# Substitutions in a minibinder against SepF

The target was the cell division protein SepF from Acholeplasmataceae.

Target sequence: MGFFSKSKQQTTRELPNYQKESITNSFERIIFEHITTDEDEYIMTLAQELLSGNPLVLNFEEQSPDSANKIMAFLSGVIFAVEGQIVQISQKVFLFAREQDFKDGTLKQFIDEYKE

Starting binder sequence: SLEIKEKYSKVYEKIKRLIEEDPEEAKRELEILKKEVLGTDDEDVFSEIFRVIGEALDLLAEHEANN

Computed backbone of the complex, before any changes:
């Protein structure tokens, strides 16, 4: 599946040095999680990933509304603090990211292609 | 800790009342919490502030939907 059009050939070009390894786009940092618990320790782990610049794509399909709302409320507080966005990309799947992580355009491209 | 939980429980109750009485002041209090959370390294403070902000945002959204 050519989710990213620029990776059509699936060719990885390595830089001569390690500089490419330290440069990642926001899509590459996405953490995809199918949520199975609402324990506070787990929720704090998600928050720490988001604060570290790793966007989250969270699937709440197997969570009760109360459990999903607990997680959503906490992460909404995190998003508020980092001036980020929460984007619903399907009925039970949400993307969370800091404002600065939207700047390279790769998250918007992901969102647009996911919804299509 | 219990002291941190008690402190931010009182902060939440203040914001909850403000949402009904003066939503713009409630929003200003949330901006203060945002600055506080960004200036601390204490994990317990992080947890309590994020919880308060998130719950207050839910109440603000419900308040706006009902008005």
């Amino acid at each position: 599946m050519g989710f990213f059009s620029k990776s059509k050939q699936q060719t990885t070009r390595e830089l001569p040095n390690y500089q490419k390894e330290s440069i990642t786009n926001s899509f590459e940092r996405i953490i995809f999680e199918h949520i199975t618990t609402d324990e506070d320790e787990y929720i704090m782990t998600l928050a720490q990933e988001l604060l570290s610049g790793n966007p989250l794509v969270l699937n709440f399909e197997e969570q009760s509304p109360d459990s999903a709302n607990k997680i959503m409320a906490f992460l909404s507080g995190v998003i508020f603090a980092v001036e980020g966005q929460i984007v619903q990309i399907s009925q039970k799947v949400f993307l969370f990211a800091r404002e600065q992580d939207f700047k390279d355009g790769t998250l918007k491209q992901f969102i647009d292609e996911y919804k299509e | 800790s219990l002291e941190i939980k008690e402190k931010y429980s009182k902060v939440y109750e203040k914001i909850k009342r403000l949402i009904e009485e003066d939503p713009e002041e409630a929003k200003r209090e949330l901006e203060i919490l945002k600055k506080e959370v960004l200036g601390t390294d204490d994990e317990d403070v992080f947890s309590e502030i994020f919880r308060v902000i998130g719950e207050a945002l839910d109440l603000l959204a419900e308040h706006e939907a009902n008005n």

All structures and binding effects described here were predicted by computation, and none were measured.

## Round 1: E31N, L38M and L57T

Our calculations indicated that E31N, L38M and L57T together disfavored complex formation, so the starting binder remained the working design. In its second helix, E31 and L38 had only grazed the target's F80 and A81, respectively, while L57 in its third helix rested against F80. The variant could not be placed reliably on the target, and no single substitution could be blamed.

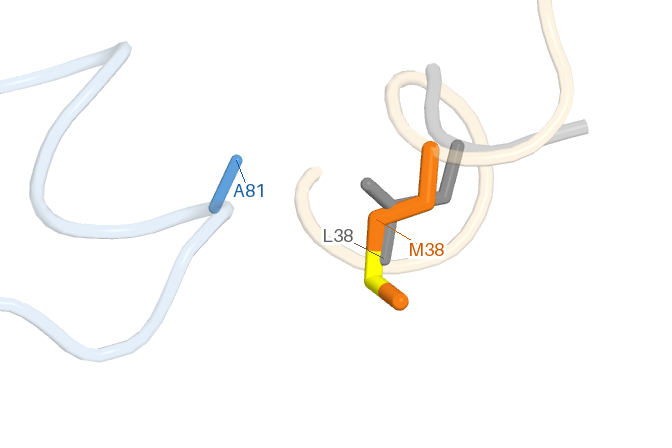
L38M near target A81, with the variant laid onto the earlier design's pose, the old side chain in gray, the new one in orange and the target in blue. The close-ups each come from a single predicted structure, whose polar contacts are dashed; some don't hold up in repeat predictions, and the text doesn't count them.

## Round 2: L30I, R51Q and D58E

With L30I, R51Q and D58E in place, the binder was predicted to underperform the working design, and the set was dropped. Binder L30 had leaned on target F80, R51 had lain against target F74, and D58 had brushed target A73. Glutamine removes arginine's charge and some of its reach, but the modelled complex was too uncertain to show whether that mattered.

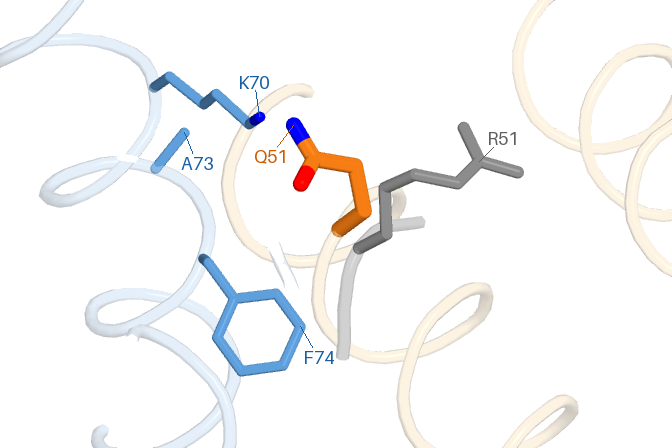
R51Q with target K70, A73 and F74.

## Round 3: K34A

K34A amounted to a large downgrade in predicted binding and was discarded. From the binder's second helix, K34 had lain across target F80, A81 and E83 and formed a salt bridge with E83. Lysine offers both a long hydrocarbon stem and a positive tip. Alanine has neither, which probably explains why no dependable binding arrangement emerged.

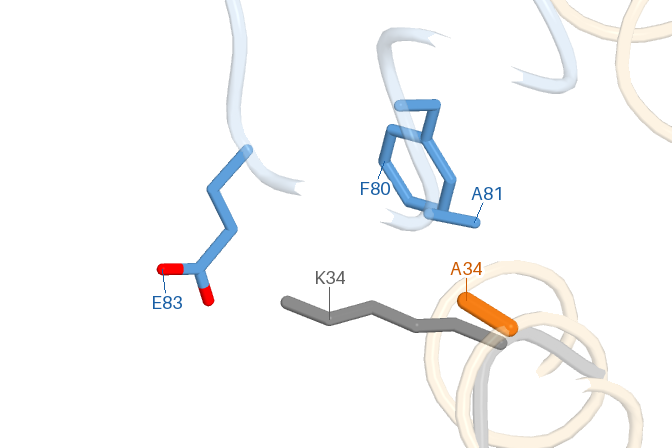
K34A with target F80, A81 and E83, the variant laid onto the earlier design's pose.

## Round 4: L57M

The L57M variant lost predicted affinity, so leucine stayed. Binder L57 had sat against the ring of target F80, whereas the variant's placement was uncertain. Methionine is also hydrophobic, but it is unbranched and more flexible, suggesting that shape counted here as well as greasiness.

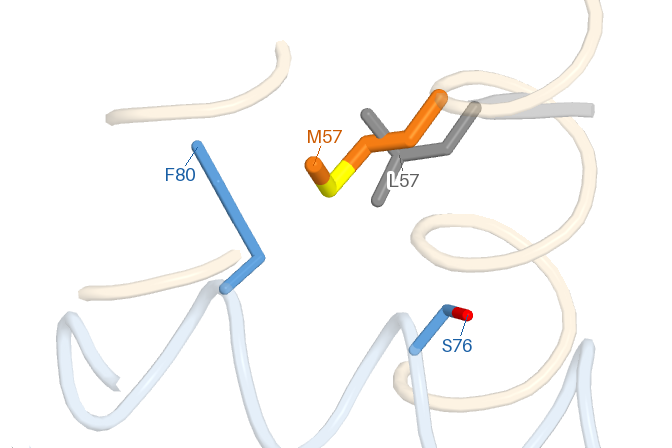
L57M beside target S76 and F80.

## Round 5: I53P

Our calculations indicated that I53P strongly disfavored complex formation, and it was rejected. I53, in the binder's third helix, had covered target G77 and F80. Glycine leaves room on a helix surface that a bulky partner can fill. Proline likely filled it poorly and, lacking a backbone NH, may also have distorted the binder's helix. No trustworthy complex was obtained.

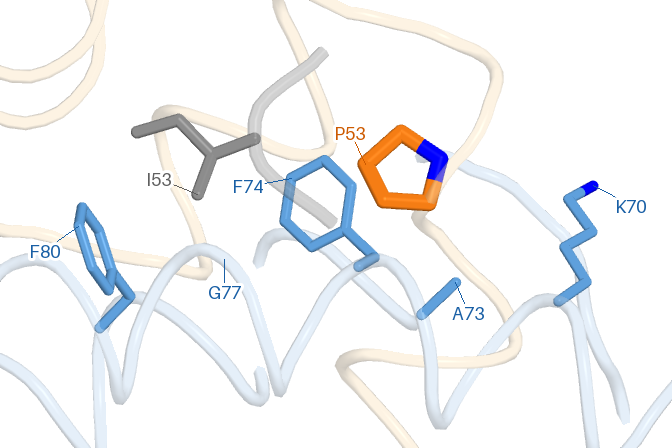
I53P with target K70, A73, F74, G77 and F80, the variant laid onto the earlier design's pose.

## Round 6: L30I, F46V and S47A

Carrying L30I, F46V and S47A, the binder was predicted to outbind the working design and took its place. Binder I30 kept leucine's contact with target F80. In the third helix, V46 only skimmed target M44, which phenylalanine had pressed against, and A47 added a faint touch on M44 to serine's faint touch on target F74.

Alanine favors helices more than serine does, which may have helped. The contacts did not explain the gain, however, and none of the three could take individual credit.

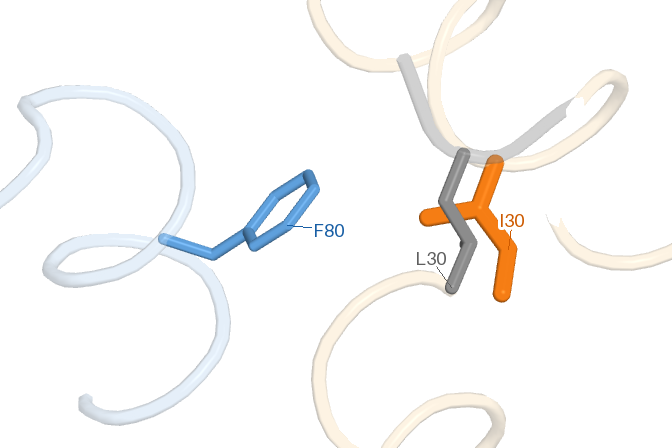
L30I beside target F80.

## Round 7: E43D, A47I and I53T

E43D, A47I and I53T together were a downgrade to computed binding and were not kept. Binder D43 grazed target M44 as well as Q48, which glutamate had already brushed. I47 made firmer contact than alanine, with target D40 and M44, but no longer reached F74. T53 still met target G77 and F80.

Threonine's hydroxyl may have suited that nonpolar patch poorly, and all three new residues are weaker helix formers than those they replaced. Neither explanation was tested separately.

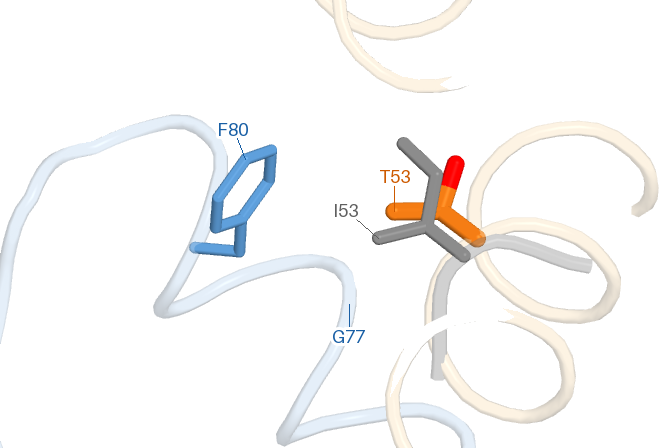
I53T against target G77 and F80.

## Round 8: A47F

The A47F variant gained a great deal of predicted affinity and became the working design. The binder's alanine had been just within reach of target M44 and F74, whereas phenylalanine settled against both and against target D40. The ring probably filled space that small side chains had left open, meeting a pliable methionine and another aromatic. Isoleucine at this position had not spanned all three residues.

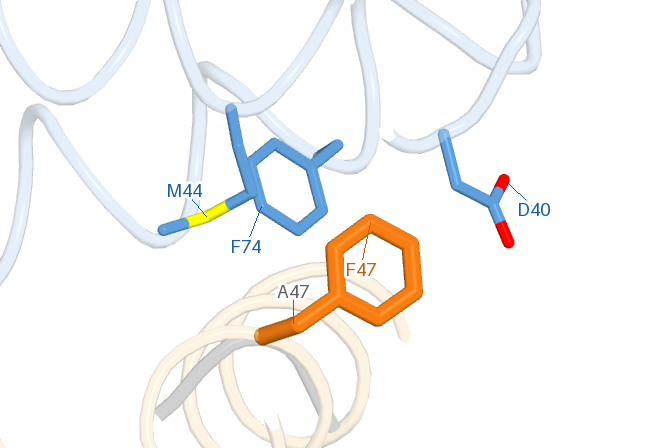
A47F with target D40, M44 and F74.

## Round 9: L57K

Our calculations indicated that L57K heavily disfavored complex formation, so it was set aside. Binder K57 still lay against target F80, as leucine had, but the binder's K34 lost its packing against target E83, and its R51 came away from target F74. A charged, flexible side chain was probably a poor match for this spot, and the disturbance extended beyond it.

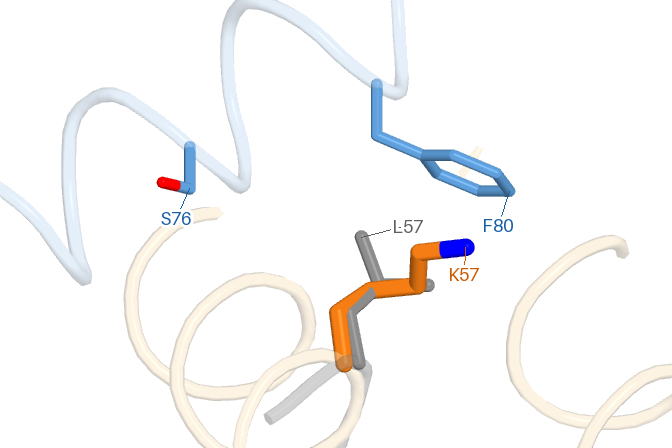
L57K beside target S76 and F80.

## Round 10: L38P, F50Q and I53V

With L38P, F50Q and I53V in place, the binder was predicted to fall far short of the working design, which stood. Binder F50 had nestled among target L51, F74, G77 and V78. The variant bound in a different arrangement, with Q50 against target F110 and Y114 and hydrogen-bonded to the Y114 backbone. P38 met target E116 instead of A81, and V53 made no lasting contact.

Losing the aromatic anchor plausibly released the binder from its site, although proline in the second helix could also have contributed.

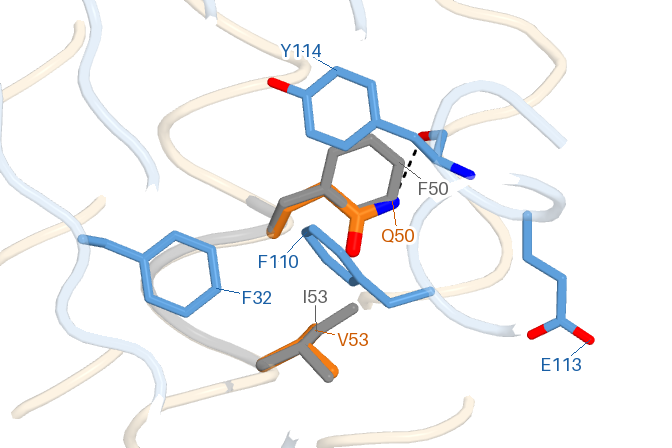
F50Q and I53V with target F32, F110, E113 and Y114, the old binder laid onto the new pose.

## Round 11: D58I

D58I was neutral for predicted binding and was not carried forward. In the binder's third helix, aspartate had only skirted target A73, while isoleucine made proper contact with it. Alanine offers very little surface to bury, so the added contact may have been worth little.

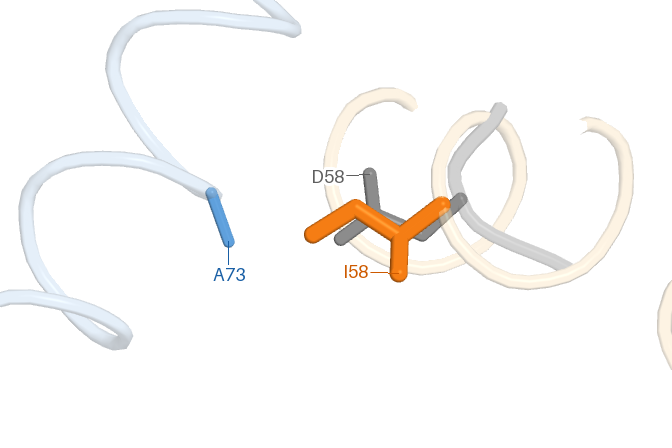
D58I beside target A73.

## Round 12: L38Y

The L38Y variant kept about the same predicted affinity, and leucine was retained. Where binder L38 had grazed target A81, tyrosine rested against it and hydrogen-bonded to its backbone. Binder E43 also gained a hydrogen bond to target Q48, and binder F50 reached target A47 and A81. These additions did not account for the flat result, though new hydrogen bonds often just replace bonds to water.

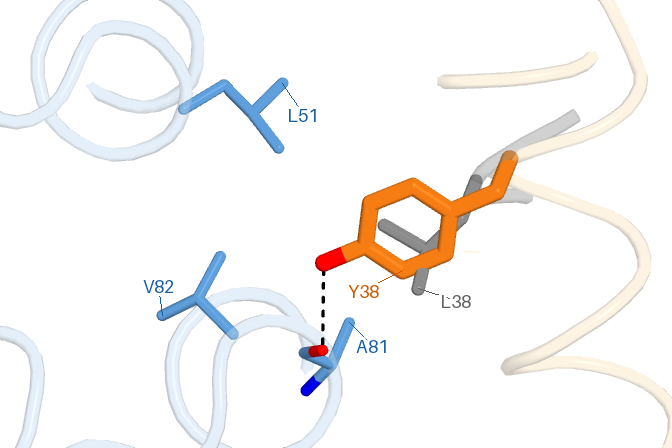
L38Y with target L51, A81 and V82.

## Round 13: L57F

Our calculations indicated that L57F sharply disfavored complex formation, and it was dropped. Binder F57 kept the contact with target F80, and binder F50 picked up target A81. However, the binder's E31 and K34 lost their packing against target F80 and E83, respectively. The larger ring may have nudged the second helix away. With methionine and lysine also faring worse, position 57 seemed to need leucine's particular size and shape.

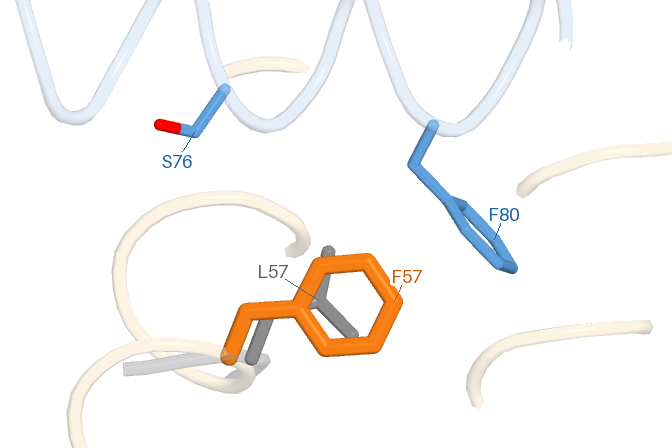
L57F beside target S76 and F80.

## Round 14: F50G

With F50G in place, the binder was expected to bind far more weakly than the working design, so F50 stayed. Its ring had occupied the hydrophobic hollow formed by target L51, F74, G77 and V78. Glycine would leave that hollow empty and loosen the binder's third helix, and the variant had no convincing placement. This supported reading F50 as an anchor.

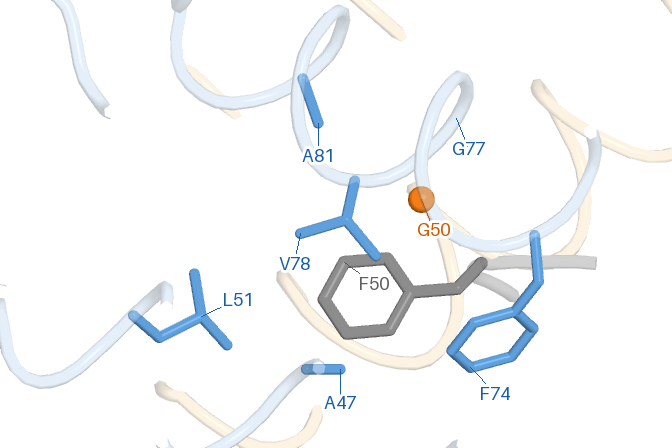
F50G with target A47, L51, F74, G77, V78 and A81.

## Round 15: D58L

D58L counted as a neutral substitution for modelled binding and was not adopted. Binder D58 had lightly touched target A73, and leucine held no consistent contact at all. Since isoleucine had reached A73 with much the same outcome, position 58 probably lay at the rim, where contact made little difference.

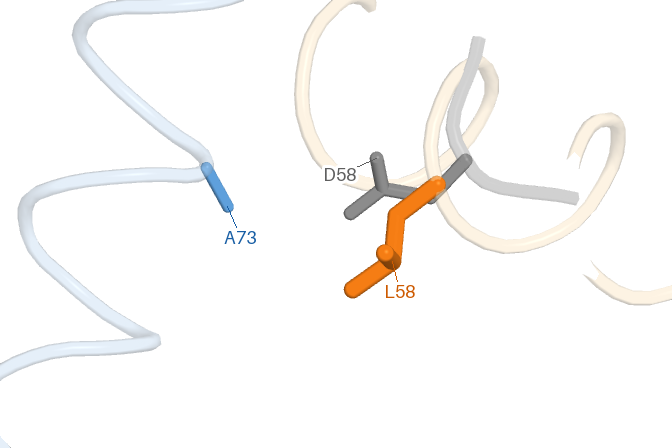
D58L near target A73.

## Round 16: R51K

The R51K variant roughly held its predicted affinity, leaving the working design unchanged. Binder K51 lay against target F74 just as arginine had. Both side chains have a long nonpolar stem and a positive end, so arginine's guanidinium group apparently offered nothing special here.

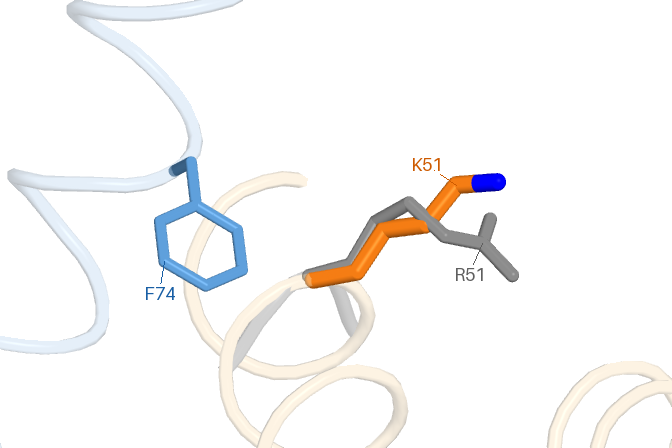
R51K against target F74.

## Round 17: I30F, F47K and R51K

Our calculations indicated that I30F, F47K and R51K together greatly disfavored complex formation, and they were rejected. The binder moved on the target, and none of the three new side chains held a stable contact. That cost the packing of position 30 against target F80, of 47 against target D40, M44 and F74, and of 51 against F74. Binder E31 and V46 also lost target F80 and M44, respectively.

R51K alone had been neutral, which pointed toward the lost ring at 47, the extra bulk at 30, or both.

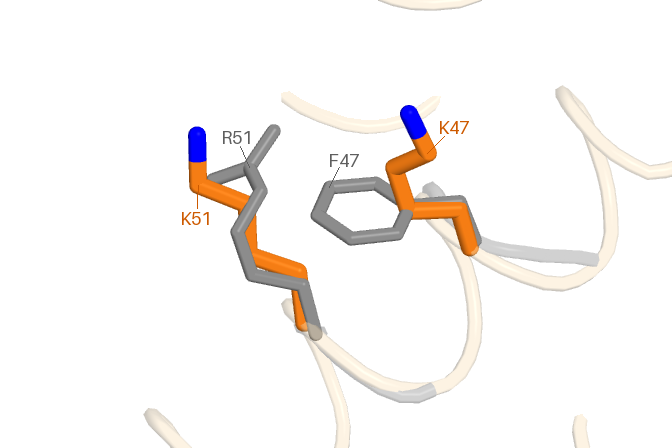
F47K and R51K, with the old binder laid onto the new pose and no target residue close enough to be drawn.

## Round 18: V46M

With V46M in place, the binder was predicted to outbind the working design and replaced it. Binder V46 had by then been resting against target M44, and methionine kept that contact as the binder shifted position. Binder T40, in a loop, gained a backbone hydrogen bond to target R13. Binder E43 hydrogen-bonded to target Q48 and F50 reached target A47, while R51 left target F74.

Methionine's greater reach and helix preference may have allowed better seating. The E43 and F50 contacts had also appeared with the neutral L38Y, so they were unlikely to be the whole explanation.

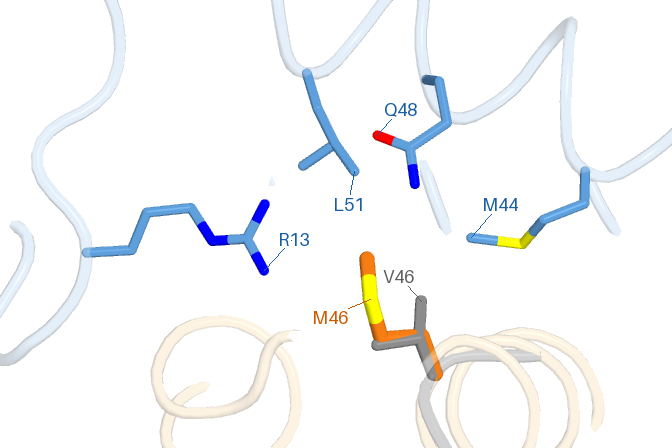
V46M with target R13, M44, Q48 and L51, the old binder laid onto the new pose.

## The final design and what SepF wants from a binder

The best design overall carried L30I, F46M and S47F relative to the start. Its predicted binding was far better, and its interface was modelled with confidence.

Final binder sequence: SLEIKEKYSKVYEKIKRLIEEDPEEAKREIEILKKEVLGTDDEDVMFEIFRVIGEALDLLAEHEANN

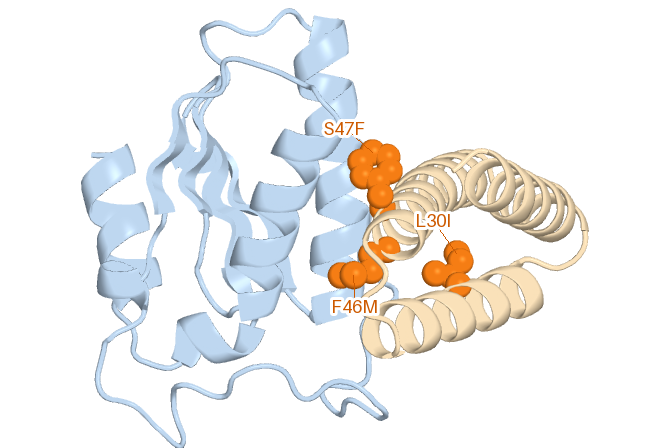
The whole final complex, with the target in pale blue, the binder in pale orange and the side chains that differ from the start as orange spheres.

The predictions favored two aromatic anchors on the binder's third helix. F50 sat among target A47, L51, F74, V78 and A81, while F47 covered target D40, M44 and F74 and gave the largest gain from a single substitution. Beside them, methionine did better than valine at binder position 46, against target M44.

Around target F80, the predictions favored medium-sized aliphatic side chains: isoleucine or leucine at binder position 30, isoleucine at 53 and specifically leucine at 57. They also favored binder K34, which combined packing with a salt bridge to target E83. Hydrogen bonds from binder L38 and T40 to target R13, and from binder E43 to target Q48, completed the edge, though their individual worth was not established. Binder positions 38, 51 and 58 tolerated some change without predicted benefit.

On these predictions, the things to avoid were stripping the side chain from binder K34 or F50, putting proline at 53, and replacing L57 with a more flexible, charged or aromatic residue.